# Tuning a nanobody against an aminoglycoside acetyltransferase

Target, aminoglycoside 3-N-acetyltransferase from Halobacteria: MSLSQDELRAGLRGLGLESGSRVVVHSSLSSLGRIEGGAETVVSALLDAVGSDGTVAVPAFTRYDEPYDPDESPSMTGAVTEALRRRDGAVRSPHPTKSIAVIGPDADALVADHAPANSIGPGSPLHRLLDRDGRVLLLGVDHTANSAIHVAERLANVSYRDQTAWTETTIDGSIESVEVNRVHCSRGFEVVRPLADHAGIVSRGEIGRANARLLDGHALLSVVVELLEADPGALLCSVPDCDRCQYARERIADTD

Starting nanobody: EVQLLESGGGLVQPGGSLRLSCAASGRTDDINGTGWFRQAPGKGREFVATILPEIDYTYYGDSVKGRFTISRDNSKNTAYLQMNSLRAEDTAVYYCAAWVHVYDEPDDADDVDYWGQGTQVTVSS

This is the structural model for those sequences.
């Protein structure tokens, strides 16, 4: 049995999305089960749920080893994000690896000035959305997909800084080299789940076969900042070979 | 949990072809992507190819573009790597990889969640 657009919209509304809502969506299309029309139908349901005055944003991240073209580069962060990026009316930020695609009345303001050195930090498009009473939707994924948590790392001023890498972007038809920040490992981010639950900031439901979580952006950032102020290493993963988390632990140890 | 089982490795002459298979079992509904990495003696793991079936996307490392093709059979939960025009430099253990989480570093191979045991490919005259 396949889910329809109306069934998806009803589930999203039941979760708490309303006309005028601003939401960033992290998703797994396969987690939902069979959908009539696939990812395009999920995008249509999201847009229908928030209405013409609402805003839907997605991480439309791209590879470091291909030149970024905001018009052509596919999103690597899930089928729903690629579908939204391709939709008429979508605008895409210029960050060469961590672009955000947005549909909504404030989309141009959200994507503006996405500096290469600031993919997901204070003043980035994602942070701007959360500052405008934006919410985070985890649709069939957990906090390891939740890019908003990177904003909290920068707000908490943890001693491990984003590393950098060189990549290429397209400017006026020409390929240019640019240095971008690389965000830290998100594999450990699900530690946020019990804290967000305890804070009472999570709306939960099932949409299709997927568990879904809708979280207030300001409250999420506050919970994670408080966690990091108590334990700067709280978000780091336990994988012994994770170079990013090893680097982070070394930075934390140096500040003790 | 996801288990990955590679097959199809072996000995082949330069210019020849092999097809590797990676059969996935367990909680395969959570898989966002499947790919291949390889490791030659004394070297680190090198990215070979990735397929992201939900967006019908394939991606290849520079050293194999044009010679290797990744594909998937949805009915068998199996990914394939067709390796053509093989060279001595392709000699390696080939590992199937699965990507089950949506990470914010989609081109970072360090985020692989499950690995297969590996299958040896030897290209020798």
């Amino acid at each position: 049995m396949s889910l329809s657009q109306d069934e998806l919209r009803a589930g999203l509304r039941g979760l708490g999305l309303e006309s005028g809502s601003r939401v960033v969506v992290h998703s797994s299309l396969s987690s939902l089960g069979r959908i009539e029309g696939g990812a395009e139908t999920v995008v249509s349901a999201l847009l229908d749920a928030v209405g013409s005055d609402g805003t839907v944003a997605v991480p439309a991240f791209t590879r470091y080893d291909e030149p970024y073209d905001p018009d052509e580069s596919p999103s690597m962060t899930g089928a729903v994000t690629e579908a939204l990026r391709r939709r008429d009316g979508a605008v895409r930020s210029p960050h060469p690896t961590k672009s955000i695609a947005v549909i909504g009345p404030d989309a141009d303001a959200l994507v503006a000035d996405h500096a290469p050195a600031n993919s997901i930090g204070p003043g980035s498009p994602l942070h701007r959305l959360l500052d405008r009473d934006g919410r985070v939707l985890l649709l069939g994924v957990d906090h390891t997909a939740n890019s908003a948590i990177h904003v909290a790392e920068r707000l908490a001023n943890v001693s491990y800084r984003d590393q950098t890498a060189w990549t290429e972007t397209t400017i006026d038809g020409s390929i240019e080299s640019v240095e971008v920040n690389r965000v830290h490992c998100s594999r450990g981010f699900e530690v946020v789940r019990p804290l967000a639950d305890h804070a009472g900031i999570v709306s939960r439901g099932e949409i299709g076969r997927a568990n879904a979580r809708l979280l207030d952006g300001h409250a999420l950032l506050s919970v994670v900042v408080e966690l990091l102020e108590a334990d700067p290493g709280a978000l780091l993963c336990s994988v012994p070979d994770c170079d990013r988390c090893q680097y982070a632990r070394e930075r934390i140890a140096d500040t003790d | 949990e996801v288990q990955l089982l590679e097959s199809g490795g072996g000995l082949v002459q330069p210019g020849g072809s092999l097809r590797l298979s990676c059969a996935a079992s367990g909680r395969t509904d959570d898989i966002n992507g499947t790919g291949w990495f390889r490791q030659a003696p004394g070297k680190g793991r090198e990215f070979v190819a990735t397929i992201l079936p939900e967006i019908d996307y394939t991606y290849y490392g520079d050293s194999v573009k044009g010679r290797f093709t990744i594909s998937r059979d949805n009915s068998k939960n199996t990914a394939y790597l067709q390796m053509n025009s093989l060279r001595a430099e392709d000699t390696a253990v080939y590992y199937c990889a699965a990507w089950v989480h949506v990470y914010d570093e989609p081109d970072d191979a360090d985020d692989v969640d499950y690995w297969g045991q590996g299958t040896q490919v030897t290209v020798s005259s």

Numbering runs sequentially along each chain and follows no antibody scheme. The nanobody's CDR2 loop lies against target Pro74, Met76, Ala79 and Glu82, and reaches the loop around Arg63. Its acidic CDR3 spreads across a surface that includes the target's basic Lys98, Arg182, Arg187 and Arg244.

The structures and binding effects described here, however believable, are computed and have not been measured. Each round makes swaps in the incumbent, the best binder so far.

## Round 1

The binder gets isoleucine in place of Leu52, aspartate in place of Tyr57 and tryptophan in place of Pro106. All three original residues touch target Met76, Leu52 only lightly, and Tyr57 also rests on target Pro74.

The combination is predicted to weaken binding and is dropped. No reliable pose emerges, so disrupted packing around Met76 is only a plausible cause.

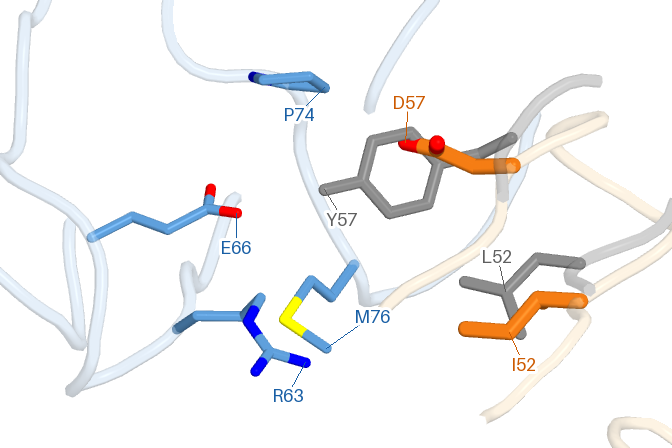
Aspartate in place of Tyr57 and isoleucine in place of Leu52 near target Pro74 and Met76, with old side chains gray, new ones orange and target residues blue. Throughout, dashed lines are the polar contacts of just the one model drawn; some don't hold up in repeat predictions, and the text doesn't count them.

## Round 2

This round puts proline in place of Tyr103, glutamate in place of Asp104 and methionine in place of Glu105. Tyr103 lies against target Arg187, and Asp104 meets target Phe61 and His150. Glu105 forms a salt bridge with target Lys98 and hydrogen bonds with Tyr64 and the Val183 backbone.

The calculation disfavors the trio, and the starting design stays. The variant cannot be placed with confidence, but proline may distort the loop, and methionine cannot reproduce a carboxylate's bonds.

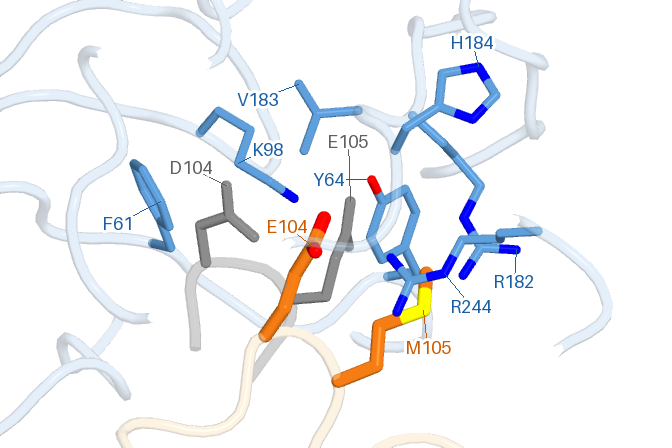
Glutamate in place of Asp104 and methionine in place of Glu105, overlaid on the earlier pose near target Phe61, Tyr64 and Lys98.

## Round 3

Next come isoleucine in place of Glu54, which grazes target Leu29, Ser30 and Ala79, and serine in place of Tyr57, which covers target Pro74 and Met76.

The variant is expected to be a much weaker binder and is discarded. Its pose is uncertain. Serine probably gives up the ring's packing, though either swap could be responsible.

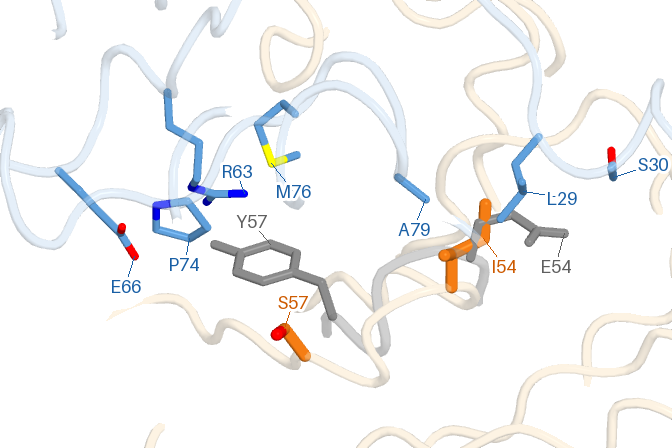
Isoleucine in place of Glu54 and serine in place of Tyr57, with target Leu29, Ser30, Pro74 and Met76.

## Round 4

The swaps are leucine in place of Ile55, which sits against target Ala79 and Glu82, and isoleucine in place of Tyr103, which leans on target Arg187.

Together they are expected to hurt badly, so the incumbent holds. Losing an aromatic face against arginine may matter, but there is no dependable structure to check this against.

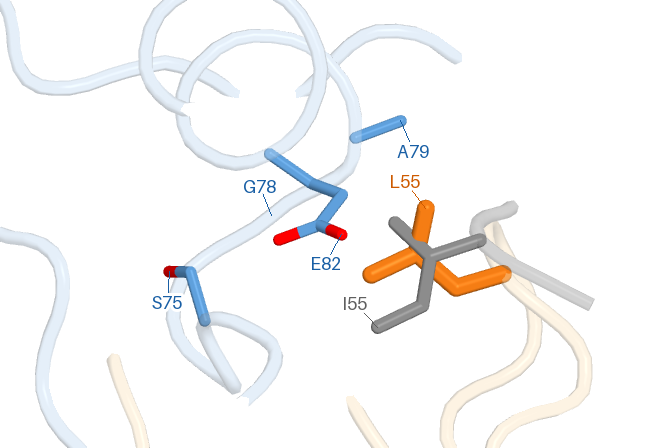
Leucine in place of Ile55 beside target Gly78, Ala79 and Glu82.

## Round 5

Here the binder takes phenylalanine in place of Tyr57, the neighbor of target Pro74 and Met76, and glutamine in place of Val112, whose backbone hydrogen-bonds to target Arg187.

This version is predicted to bind more weakly and is set aside. No trustworthy pose is found, and the old contacts do not explain the loss, since both ring and backbone remain.

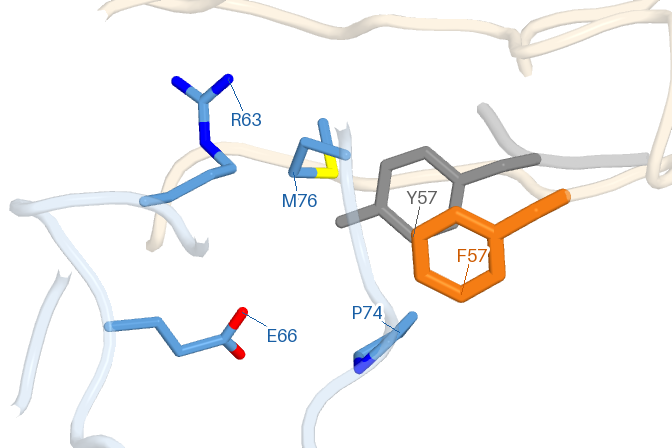
Phenylalanine in place of Tyr57 among target Arg63, Glu66, Pro74 and Met76.

## Round 6

Leucine goes in place of both Asp104 and Pro106. The aspartate touches target Phe61 and hydrogen-bonds to His150, while the proline rests on target Met76.

Predicted binding is about unchanged, and the incumbent stays. Leu106 keeps the Met76 contact, but Leu104 finds no lasting partner. New contacts may compensate: binder Glu54, His101 and Tyr103 reach target Ser30, Thr144 and Phe61, respectively.

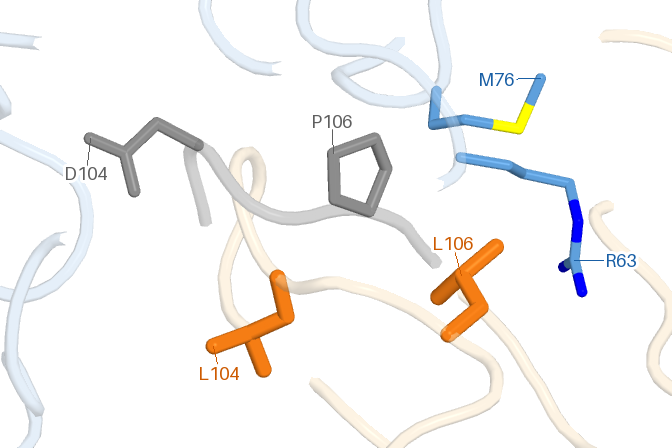
Leucine in place of Asp104 and Pro106 near target Arg63 and Met76, with the old binder overlaid on the new pose.

## Round 7

This round tries methionine in place of Ile31, which brushes target Ser30, and glycine in place of Asp108, which pairs with target Arg182 and Arg244.

The calculation shows no clear preference, so neither is kept. Neither new residue holds a contact, while binder Asp104 picks up target Val183. The lost salt bridges may contribute little on balance in this pose.

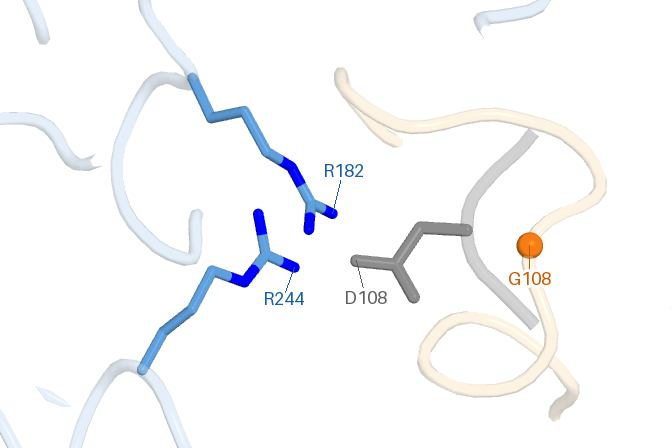
Glycine in place of Asp108 near target Arg182 and Arg244.

## Round 8

The binder gets aspartate in place of Glu105 and tryptophan in place of Asp111. Glu105 engages target Tyr64, Lys98 and Val183. Asp111 pairs with target Arg244 and bonds through its backbone to Arg187.

The pair is predicted to strengthen binding, and this design becomes the incumbent. Asp105 forms salt bridges with target Arg182 and Arg244, and Trp111 lies against target Ser186 and Arg187. Plausibly the indole adds packing while the shorter acid takes over the pairing with Arg244, but their contributions cannot be separated.

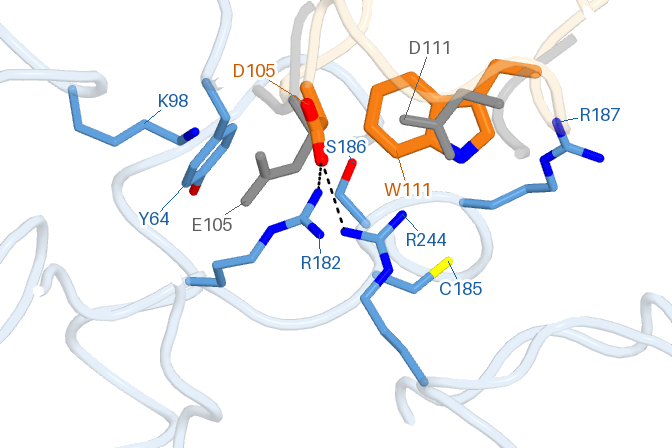
Aspartate in place of Glu105 and tryptophan in place of Asp111, with target Lys98, Arg182, Ser186, Arg187 and Arg244.

## Round 9

The swaps are valine in place of Pro53, lysine in place of Val100 and glutamate in place of Tyr103. Pro53 and Val100 have no persistent partners, and in the incumbent Tyr103 touches target Thr144.

The set is favored by the calculation and carried forward. The pose shifts: Lys100 pairs with target Asp142, and Glu103 meets target Phe61 while hydrogen-bonding to Ser147, His150 and Ser186. Val53 stays unengaged. Binder Glu54 gains hydrogen bonds to target Ser28, Leu29 and Ser30, although some CDR2 packing and the bridge from Asp105 to target Arg182 disappear. Better polar matching probably outweighs those losses.

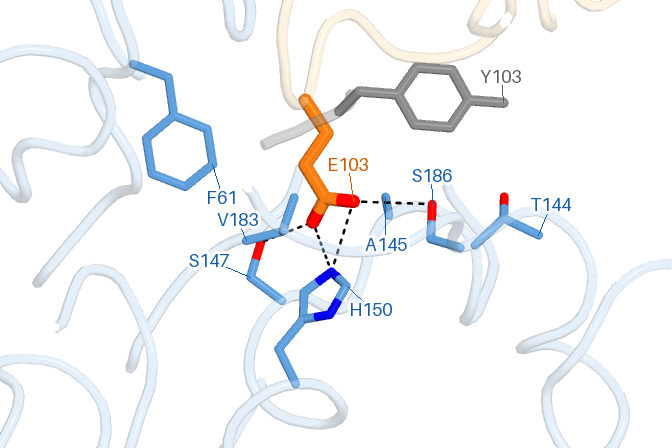
Glutamate in place of Tyr103 near target Phe61, Ser147, His150 and Ser186, with the old binder overlaid on the new pose.

## Round 10

Next are leucine in place of Ile55, now against target Gly78 and Ala79, and arginine in place of Tyr57, which now touches target Arg63 and Pro74 and hydrogen-bonds to Glu66.

The result is predicted to bind more tightly and takes over as incumbent. Leu55 extends its packing to target Met76 and Glu82. Arg57 keeps target Pro74, bonds to the Ser75 backbone and pairs with Glu82. Binder Tyr59 loses target Asp65, and Glu54 its hydrogen bond to target Ser28. Arginine seems to suit this spot by combining reach with charge. Leu55 also appears in the disfavored round 4, so its value may depend on the pose and accompanying swap.

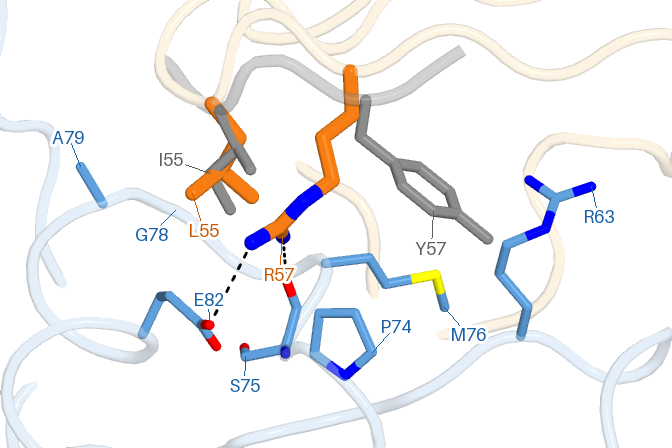
Leucine in place of Ile55 and arginine in place of Tyr57, with target Pro74, Ser75, Met76 and Glu82.

## Round 11

This round puts leucine in place of Tyr59, serine in place of Asp110 and arginine in place of Val112. Tyr59 rests on target Arg63. Asp110 pairs with target Arg244 and bonds to the Asp243 backbone, despite their like charges. The backbones of Asp110 and Val112 both hold target Arg187.

The swaps are expected to hurt greatly and are dropped. Leu59 still meets Arg63, but Ser110 and Arg112 only skim the target, and binder Arg57 loses target Glu82. Removing an acid and adding a base beside target arginines likely unseats this stretch.

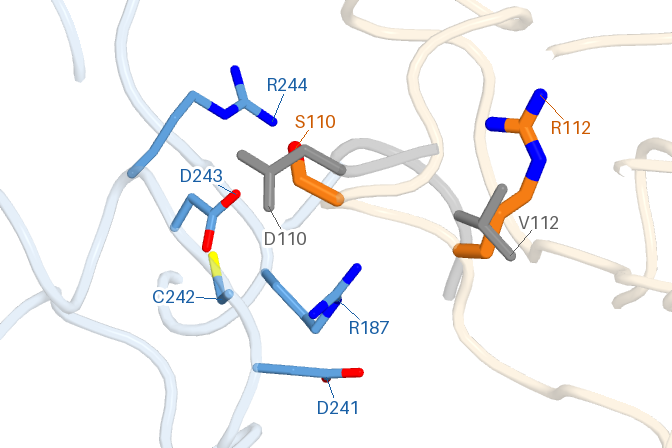
Serine in place of Asp110 and arginine in place of Val112 near target Arg187, Asp243 and Arg244.

## Round 12

The binder takes aspartate in place of Glu54 and serine in place of both Asp104 and Asp105. Glu54 bonds to the target backbone at Leu29, Ser30 and Ala79. Both aspartates touch target Tyr64, and Asp104 now pairs with target Lys98 and Arg182.

The calculation strongly disfavors this variant, leaving the incumbent in place. Asp54 retains its hold on Leu29 and Ser30, but the serines reach only Tyr64, and binder Glu103 loses its bonds to target His150 and Ser186. The missing charges may loosen the neighboring loop.

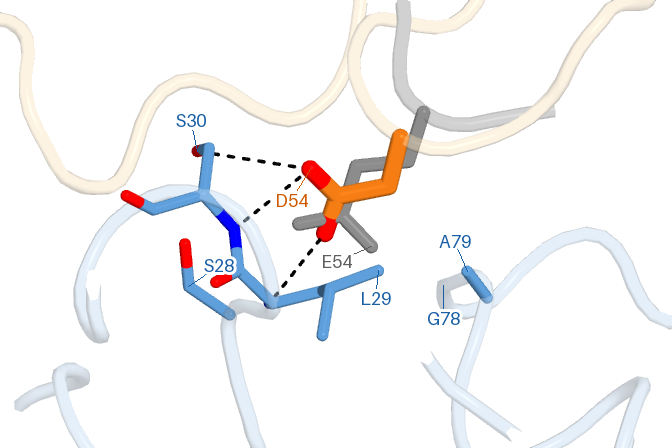
Aspartate in place of Glu54 beside target Leu29, Ser30 and Ala79.

## Round 13

Here the swaps are glycine in place of Asp104, the partner of target Tyr64, Lys98 and Arg182, and leucine in place of Pro106, which lies on target Met76.

The design is expected to be a weaker binder and is not kept. Leu106 preserves the packing, while Gly104 merely grazes Met76. Losing Asp104 is tolerated in round 6, also alongside Leu106, which suggests that the acid matters more once it has salt bridges to lose.

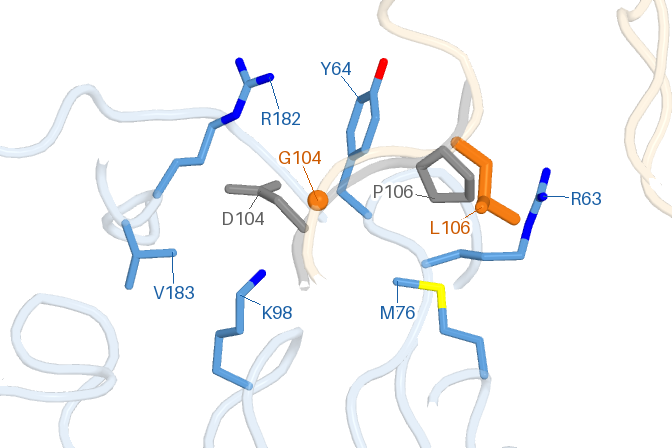
Glycine in place of Asp104 and leucine in place of Pro106, with target Tyr64, Met76, Lys98 and Arg182.

## Round 14

This round tries lysine in place of Tyr59, which contacts target Arg63, and glycine in place of Asp110, which engages target Arg187, Asp243 and Arg244.

Binding is predicted to weaken, and the incumbent remains. Lys59 pairs with target Asp65 but sits near the positive Arg63. Gly110 keeps only a backbone bond to Arg187, and binder Arg57 switches from target Glu82 to Glu66. Repulsion and the lost hold on Arg244 could both contribute.

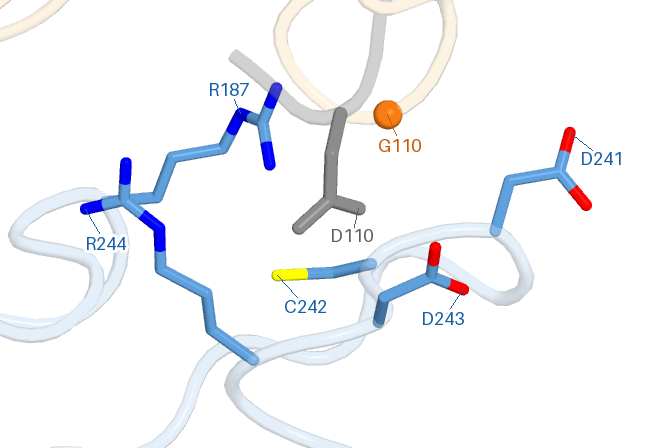
Glycine in place of Asp110 near target Arg187, Asp243 and Arg244.

## Round 15

The binder gets glutamate in place of Asp104, which bonds to target Tyr64, Lys98 and Arg182, and isoleucine in place of Val112, whose backbone holds target Arg187.

The pair is expected to hurt and is left behind. Those bonds survive and others form, though binder Pro106 leaves target Met76. The longer acid may displace the loop, but the contacts offer no clear explanation.

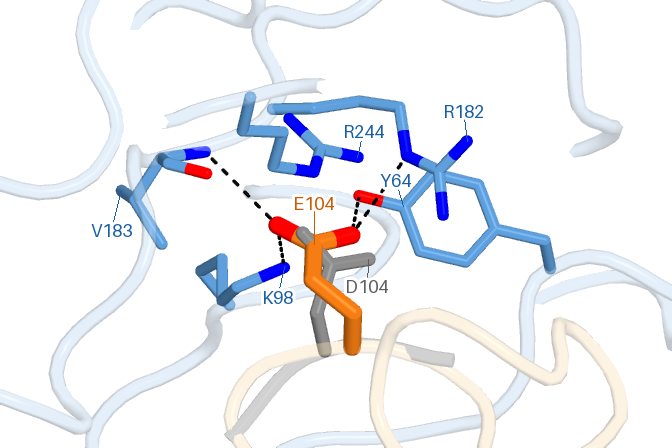
Glutamate in place of Asp104 among target Tyr64, Lys98, Arg182 and Val183.

## What the target wants

The best design comes from round 10 and is predicted to bind far more tightly than the start. It carries Val53, Leu55, Arg57, Lys100, Glu103, Asp105 and Trp111.

Final nanobody: EVQLLESGGGLVQPGGSLRLSCAASGRTDDINGTGWFRQAPGKGREFVATILVELDRTYYGDSVKGRFTISRDNSKNTAYLQMNSLRAEDTAVYYCAAWKHVEDDPDDADWVDYWGQGTQVTVSS

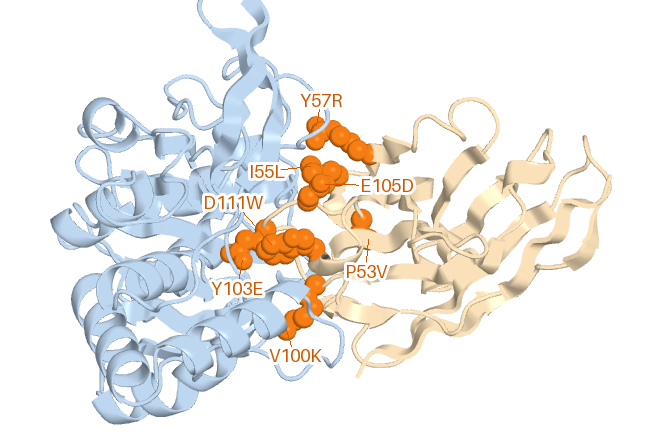
The final complex, with the target pale blue, the binder pale orange and side chains that differ from the start as orange spheres.

In CDR3, the predictions favor well-placed charges: Glu103 toward target Ser147, His150 and Ser186, Asp104 toward target Lys98 and Arg182, Asp110 toward target Arg244, and Lys100 toward target Asp142. They also favor a short acid at 105 together with tryptophan at 111, which ends up against target Val183 and Arg244. Target Arg187 is held by the binder's backbone and Asp113.

In CDR2, the favored arrangement has Glu54 bonding to the target backbone, Leu55 packing around target Met76 and Ala79, and Arg57 reaching target Glu82. Binder Leu52, Val102 and Pro106 complete the nonpolar cover over Met76.

The calculations argue against small residues at 57, removing the acids at 104 and 110 in this pose, and positive charges at 59 or 112 beside target arginines. Because swaps always come in groups, each single-position preference remains an inference.